Nanobody design against a helix and strand surface of an ATP-binding protein

This site on an ATP-binding protein poses a mixed chemical problem. A helix lies beside beta strands, presenting nonpolar side chains among polar groups. A binder has to cover the former while offering hydrogen bonds to any of the latter that it takes out of water.

Target sequence: MRLFDGPLDLSWRHCATTSDFLADLFALRFQSSRNDYMEVRHSIGYLVNELIENAVKFRAPGEIVIEASMDSECFKLKVSNDVDGENASEFQSLLADITVGDPKDLLIQRIEANAANPDMTGSGLGLLTLMSDYGARLAWIFSPADESDRICLETYASIPISQTHN

Starting nanobody: QVQLVESGGGLVQAGGSLRLSCAASGSSISKYNMGWYRQAPGKQRELVAVITTLGITAYADSVEGRSTISSDNAKNTVYLQLSSLKPEDTAVYYCNANRAFGAPLDWPESYWGQGTQVTVSS

Structure prediction before any mutation:
């Protein structure tokens, strides 16, 4: 799936529509169990929405490429977008804060910091929630793009699919 | 493939300073997030400092204000300067190179050096 800036800029509504589509599509494999369907749909929807929101927030002009797949064990997502040097540096500062240590502890610390300083909101809490509460494994790779002021950001994610016995 | 060799460890008096070096070969350090970790006997490995591919630095609370991580791409070497050393800083210090932030499932090599011993006497 490829998302482009059209005549109207990408918005949070485009993120929600994309996440709902992918969640509905991939949760179809669990139609025989309403509880499994609803759990998988929620988990995929939350993951896709958080990662696309980050891609939109930090993007340079260009496309956002979304690759999704599911096997018997995991839902996997890859989001690729270009970022400029300033946004890449800001995002690397966030990642340096949230990828070292226990995600549960970091989530609590960040919630407390946000209560003390309302300017600290958004993507950091969502990413920590994914890692601590959804069992998500997340990875980010920054590579030089063809243009000197552009950096290619690849975001990899997987979440385990519930193996609940009915 | 990246090979990492640490040097500059040794015995130092409390309050002293030390500069650790990590020489890399096989690939440019500019492709990696470079980090220093340490492990005291009977303890888990802990982060000391990291410098990202874009030059963003981060430090553990235990060394913030008395440590500096830096890189020299021409020499393909990363440095850790420690000052105001304490007996608690006694550990084996390891250099690390990692292409990614986070914990990728099928992704890529994290490379480690052999470590260099730092011992701080009172």
């Amino acid at each position: 799936m490829r998302l482009f800036d059209g005549p109207l800029d990408l918005s949070w509504r485009h993120c929600a529509t994309t996440s709902d589509f992918l969640a509905d599509l991939f949760a179809l494999r669990f139609q025989s169990s309403r509880n499994d369907y609803m759990e998988v749909r929620h988990s995929i929807g939350y993951l896709v929405n958080e990662l696309i929101e980050n891609a939109v927030k930090f993007r340079a002009p260009g496309e956002i490429v979304i690759e999704a797949s599911m096997d018997s064990e995991c839902f996997k997502l890859k989001v690729s977008n270009d970022v400029d040097g300033e946004n890449a540096s800001e995002f690397q500062s966030l990642l340096a804060d949230i990828t070292v240590g226990d995600p549960k502890d970091l989530l609590i610390q960040r919630i407390e910091a946000n209560a003390a300083n309302p300017d600290m909101t958004g993507s950091g809490l969502g990413l920590l929630t994914l890692m601590s509460d959804y069992g998500a494994r997340l990875a980010w790779i920054f590579s030089p793009a063809d243009e000197s002021d552009r950096i290619c950001l690849e975001t990899y994610a997987s979440i385990p699919i519930s193996q609940t016995h009915n | 493939q990246v090979q990492l060799v640490e040097s500059g460890g040794g015995l130092v008096q409390a309050g002293g300073s030390l500069r650790l070096s990590c020489a890399a070969s096989g690939s440019s350090i500019s492709k990696y997030n470079m980090g220093w970790y340490r492990q005291a006997p009977g303890k888990q490995r802990e982060l000391v400092a990291v410098i990202t591919t874009l030059g963003i630095t981060a430090y553990a609370d235990s060394v913030e204000g008395r440590s500096t991580i830096s890189s020299d791409n021409a020499k393909n070497t990363v440095y850790l300067q420690l000052s105001s050393l304490k007996p608690e800083d006694t550990a084996v210090y390891y250099c690390n190179a990692n292409r990614a932030f986070g914990a990728p499932l099928d992704w890529p090599e994290s490379y480690w050096g052999q470590g260099t011993q730092v011992t701080v006497s009172s």

Numbering runs sequentially along each chain, not by an antibody scheme, and residues belong to the binder unless marked as the target's. At the start, CDR2 meets the helix around target Q92, CDR3 meets the strand around target W140, and framework L47 rests on target V100. All structures and binding effects here are computed and would need experiments to confirm them. Each variant is made from, and compared with, the parent sequence, meaning the best design so far.

1. F101I+L105Y is a better predicted binder and becomes the parent sequence. Isoleucine keeps phenylalanine's contacts with target Q92, L95 and F142 and its backbone hydrogen bond to target W140, although packing against that tryptophan is lost. Neither leucine nor tyrosine at 105 makes a lasting contact here. An aromatic ring thus appears unnecessary at 101, but the contacts do not explain the gain or assign it to either change.

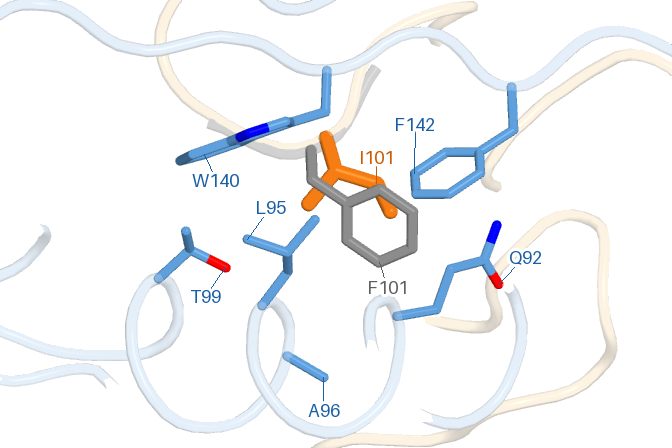
F101I is shown with the old side chain in gray, the new in orange, and target residues including Q92, L95, W140 and F142 in blue. Throughout, dashed lines are the polar contacts of just the one model drawn; the text counts only contacts that most of the models share.

2. P104L+W107V is expected to hurt, so the parent sequence stays. Proline at 104 only grazes target R137, whereas leucine reaches target Y156. Meanwhile valine at 107 loses tryptophan's packing against target I141 and Y156. The new leucine contact probably fails to replace the broad cover that an indole ring gives these nonpolar side chains.

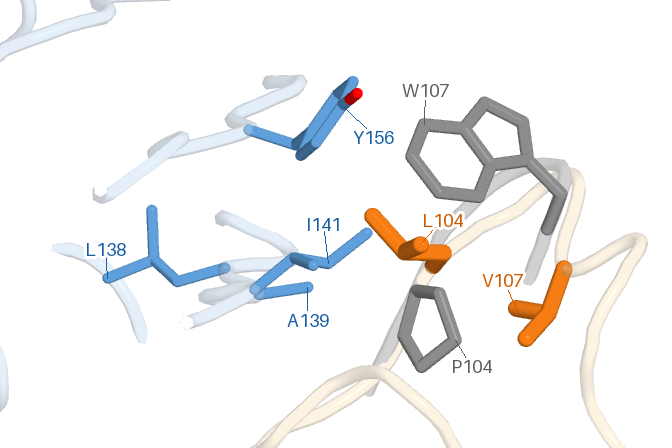
P104L+W107V is shown with target L138, A139, I141 and Y156.

3. L54V+I56N gives a much poorer predicted binder and is dropped. In the parent sequence, L54 lies against target A88 and Q92 and hydrogen bonds to Q92 through its backbone, while I56 covers target Q92 and S93. Neither replacement holds a steady contact, and the nanobody adopts a different pose. Shortening one side chain and making the other polar may remove the grip that positions CDR2 on the helix.

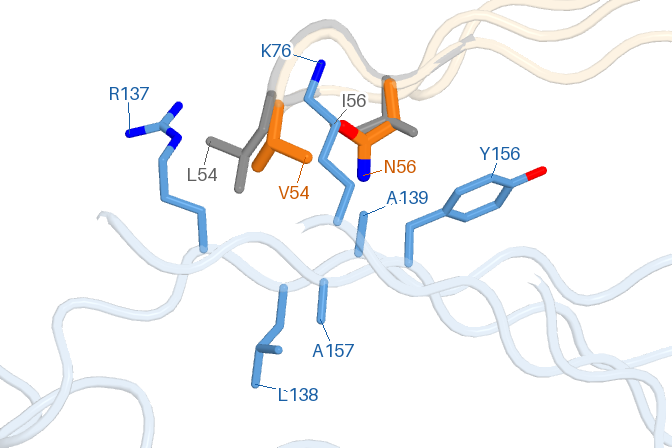
L54V+I56N is shown with the old binder laid onto the new pose, near target K76, R137, L138 and Y156.

4. I56T+I101W+W107I is expected to hurt greatly and is not kept. The variant cannot be placed on the target with confidence, so its contacts are unknown. It alters the packing of I56 on the helix, I101 beside target L95 and F142, and W107 on target I141 and Y156. Extra bulk in the middle and less nonpolar surface on either side could both contribute.

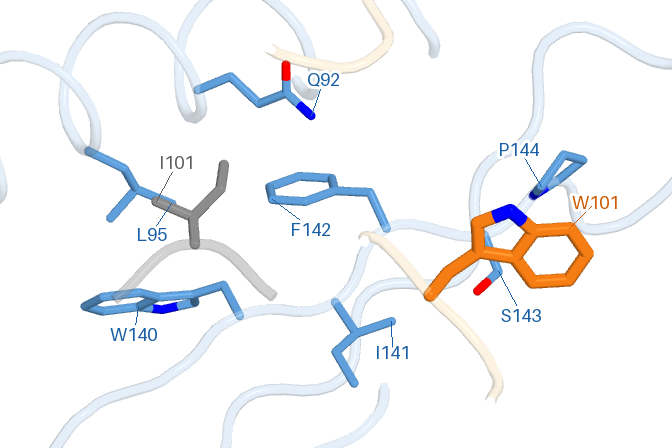
I101W is laid onto the parent sequence's pose, with target Q92, L95, W140 and F142.

5. With T52S+A100W+G102E, the nanobody is a far poorer predicted binder, and the parent sequence stands. T52 originally packs against and hydrogen bonds to target Q92, while A100 and G102 skim the strand around target A139 and W140. No reliable pose emerges for the variant. Larger side chains might crowd the strand, but the three changes cannot be separated.

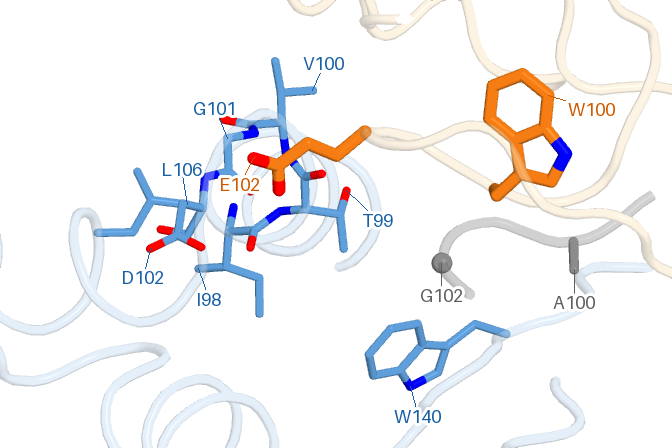
A100W+G102E is laid onto the parent sequence's pose, with target T99, V100, D102 and W140.

6. T53Y+W107M is expected to hurt badly and is discarded. Tyrosine trades threonine's hydrogen bond to target Q92 for packing on target F142 and P144, and the backbone bond from L54 to target Q92 also disappears. Methionine at 107 retains target Y156 but loses target I141. The added aromatic contact seems a poor exchange for hydrogen bonds to the glutamine and fuller cover of the strands.

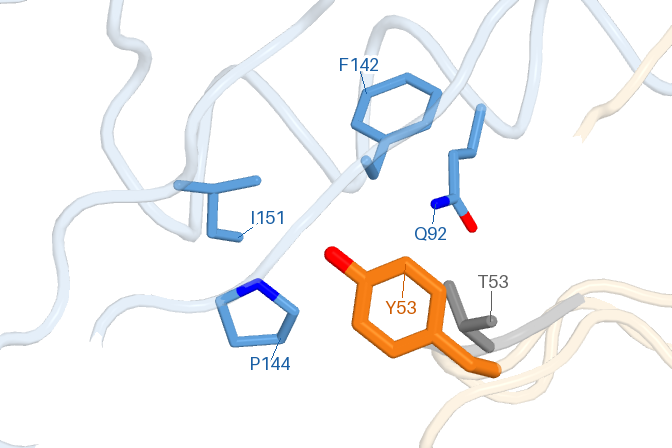
T53Y is shown with target Q92, F142, P144 and I151.

7. T52L+I56P+P104G yields a better predicted binder, and all three changes carry forward. Leucine gives up threonine's hydrogen bond to target Q92 but still packs there and extends to target A96. Proline preserves isoleucine's contacts with target Q92 and S93. Position 104 remains marginal, yet I101 now packs against target W140, and Y105 against target L138 and A139. Glycine may let CDR3 settle onto the strand while leucine covers more of the helix, though neither effect is isolated.

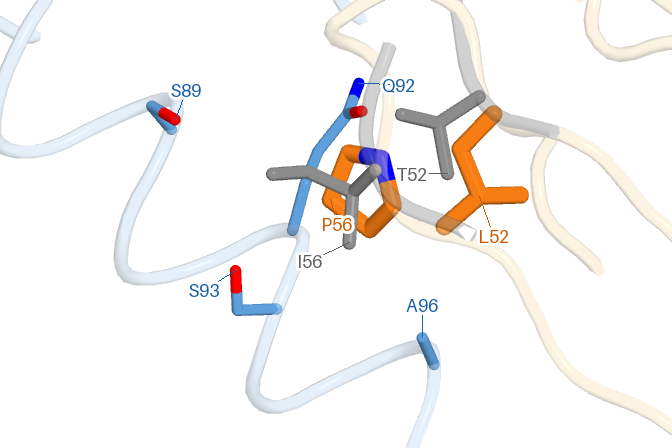
T52L+I56P is shown with target S89, Q92, S93 and A96.

8. P56L+G102I makes a much poorer predicted binder and is set aside. Leucine at 56 keeps target S93 but loses target Q92, and isoleucine at 102, like glycine, only brushes target T99, L138 and A139. Elsewhere, L52 and A58 lose their packing on target A96, and L54 on target S89. These losses cluster in CDR2, suggesting that proline's constrained backbone helps seat that loop.

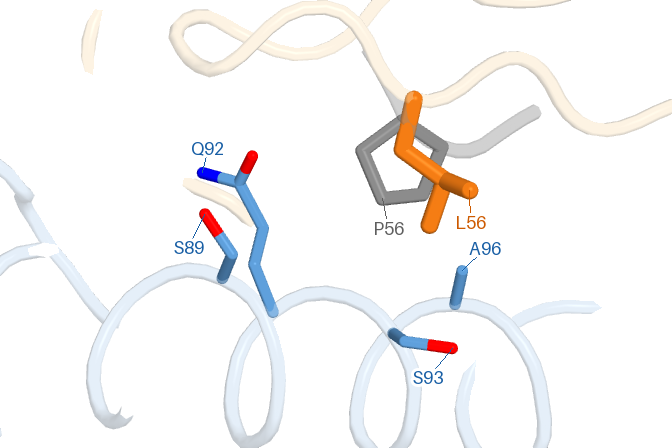
P56L is shown with target S89, Q92, S93 and A96.

9. A58G+G102L is expected to help, and both changes join the parent sequence. Removing the methyl group at 58 reduces packing on target A96 and V100 to a light touch. Leucine at 102 engages the target as faintly as glycine does, but neighboring A103 gains packing against target W140. The changed residues' own contacts do not explain the improvement, which may come from a small adjustment of the loops.

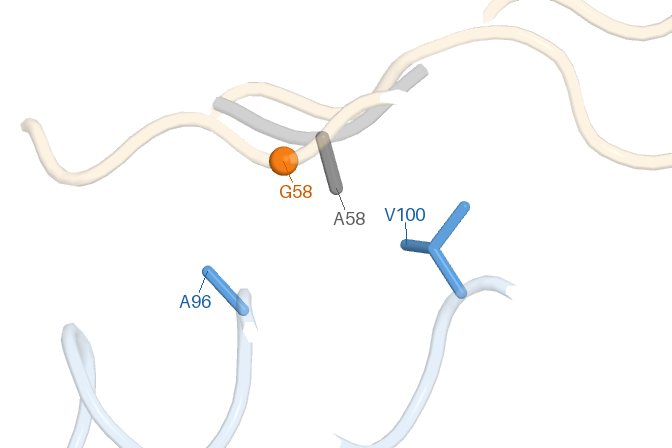
A58G is shown with target A96 and V100.

10. Y59F+L102K is a far poorer predicted binder and is not retained. In the parent sequence, Y59 only grazes target V100, and L102 lies at the margin of target T99, L138 and A139. The variant, which removes a hydroxyl and adds a positive charge, has no dependable pose. Such light original contacts leave the size of the loss unexplained.

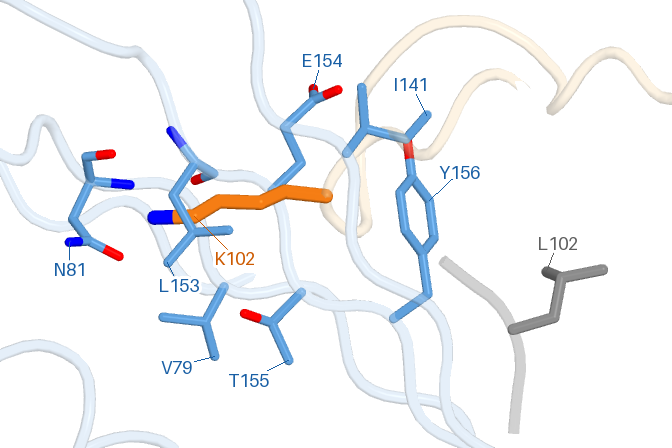
L102K is laid onto the parent sequence's pose, with target V79, N81, I141, E154 and Y156.

11. L102D+A103V+Y105L leaves predicted binding about the same, and the parent sequence is kept. Aspartate at 102 remains peripheral. Valine at 103 preserves the backbone hydrogen bond to target L138, while its packing shifts from target L138 and W140 to target T99 and M131. Leucine at 105 keeps tyrosine's contacts with target R137, L138, A139 and Y156, losing target A157. This stretch appears adaptable, although gains and losses could be cancelling.

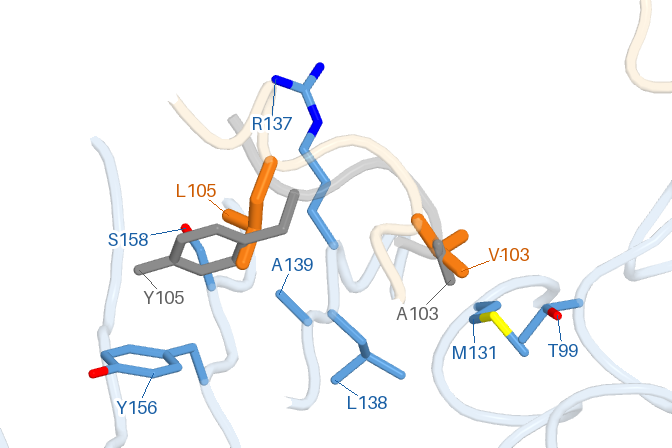
A103V+Y105L is shown with target T99, M131, R137, L138 and Y156.

12. L54F+A100I is expected to hurt severely and is dropped. In the parent sequence, L54 fits against target A88, S89 and Q92, with its backbone bonded to Q92, and A100 rests on target I141. The variant's placement is too uncertain to assign contacts. Both changes add nonpolar bulk, so crowding at one or both positions is a plausible cause.

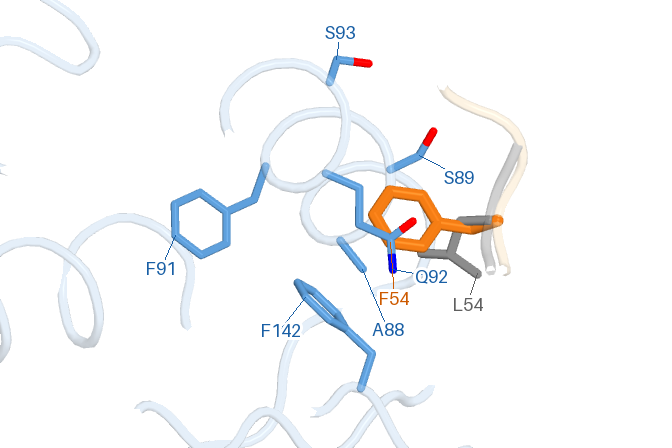
L54F is laid onto the parent sequence's pose, with target A88, S89, F91 and Q92.

13. L54G+I101F produces a much poorer predicted binder, leaving the parent sequence in place. Glycine removes the side chain that covers target A88, S89 and Q92, and phenylalanine enlarges the residue beside target L95, W140 and F142. No trustworthy pose results. Since the starting design docks with F101, losing L54 is a reasonable suspect, but phenylalanine may also fit the altered CDR3 less well.

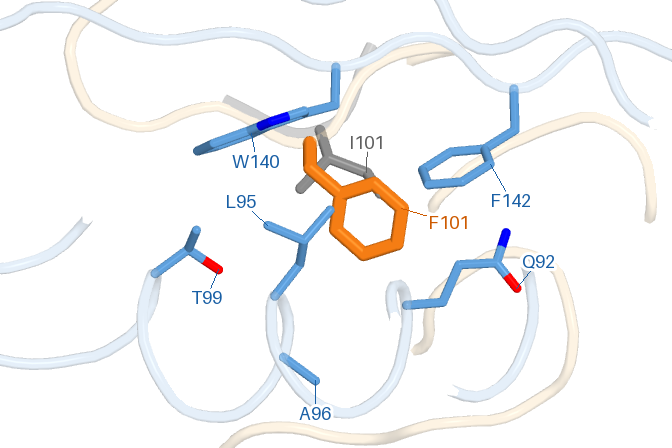
I101F is shown with target Q92, L95, W140 and F142.

14. P56L+G104L is expected to hurt substantially, and neither change is kept. Leucine at 56 contacts target Q92 and S93 as proline does, and leucine at 104 turns a glancing contact with target R137 into packing. L54 loses target S89, which hardly accounts for so large a decline. Backbone shape may matter more, because leucine offers neither proline's restraint nor glycine's freedom.

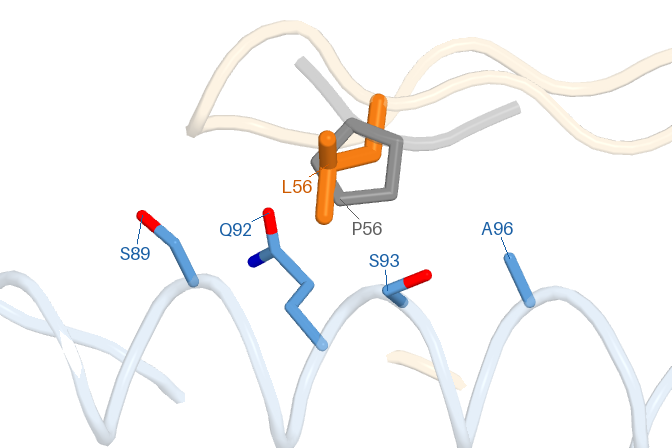
P56L is shown beside target S89, Q92, S93 and A96.

15. I101F+W107V is a far poorer predicted binder and is not adopted. Phenylalanine keeps the backbone bond to target W140 and the packing on target L95 and W140, but exchanges target Q92 and F142 for target T99. Where tryptophan covers target A139, I141 and Y156, valine only brushes the alanine. L52 also loses target A96. Uncovering the strands probably contributes, perhaps together with a shifted fit at 101.

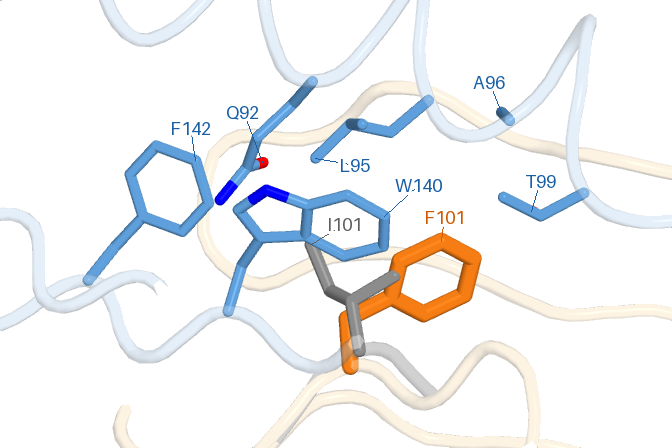
I101F is shown with target Q92, L95, T99, W140 and F142.

The best design is variant 9, which carries T52L+I56P+A58G+F101I+G102L+P104G+L105Y. It is a far better predicted binder than the starting nanobody, and its interface is modelled with confidence.

Final sequence: QVQLVESGGGLVQAGGSLRLSCAASGSSISKYNMGWYRQAPGKQRELVAVILTLGPTGYADSVEGRSTISSDNAKNTVYLQLSSLKPEDTAVYYCNANRAILAGYDWPESYWGQGTQVTVSS

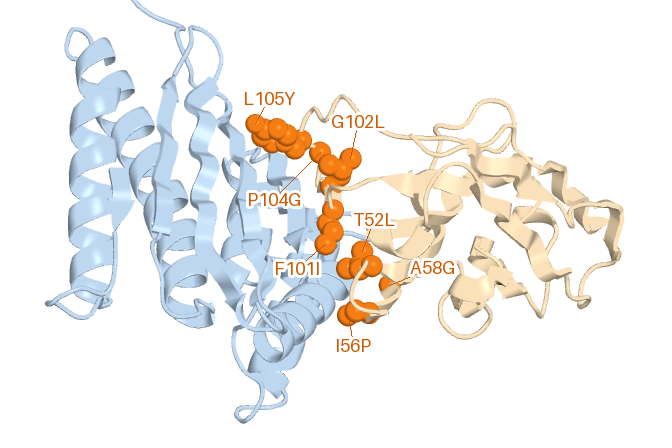
The final complex is shown with the target in pale blue, the binder in pale orange, and side chains that differ from the start as orange spheres.

On the helix, the predictions favor moderately sized nonpolar side chains around hydrogen bonds to target Q92. T53 and the backbone of L54 supply those bonds, while L52, L54 and P56 cover the surface from target A88 to A96. Framework L47 adds contact with target V100.

On the strands, they favor backbone pairing from 101 to target W140 and from 103 to target L138, with isoleucine at 101 and a small nonpolar residue at 103. Alanine at 100 and flexible glycine at 104 accompany this fit. Tyrosine, or possibly leucine, at 105 covers target R137 to A139, and the broad ring of W107 spans target A139, I141 and Y156. Position 102 touches little and follows no simple rule of size or charge.

The predictions argue against resizing L54, replacing T53 with tyrosine, shrinking W107, adding bulk at 100 or 101, and placing leucine at 56 or 104. Each of these is seen only alongside other changes, so the repeated patterns deserve most weight: every variant that replaces L54 or W107 is a poorer predicted binder.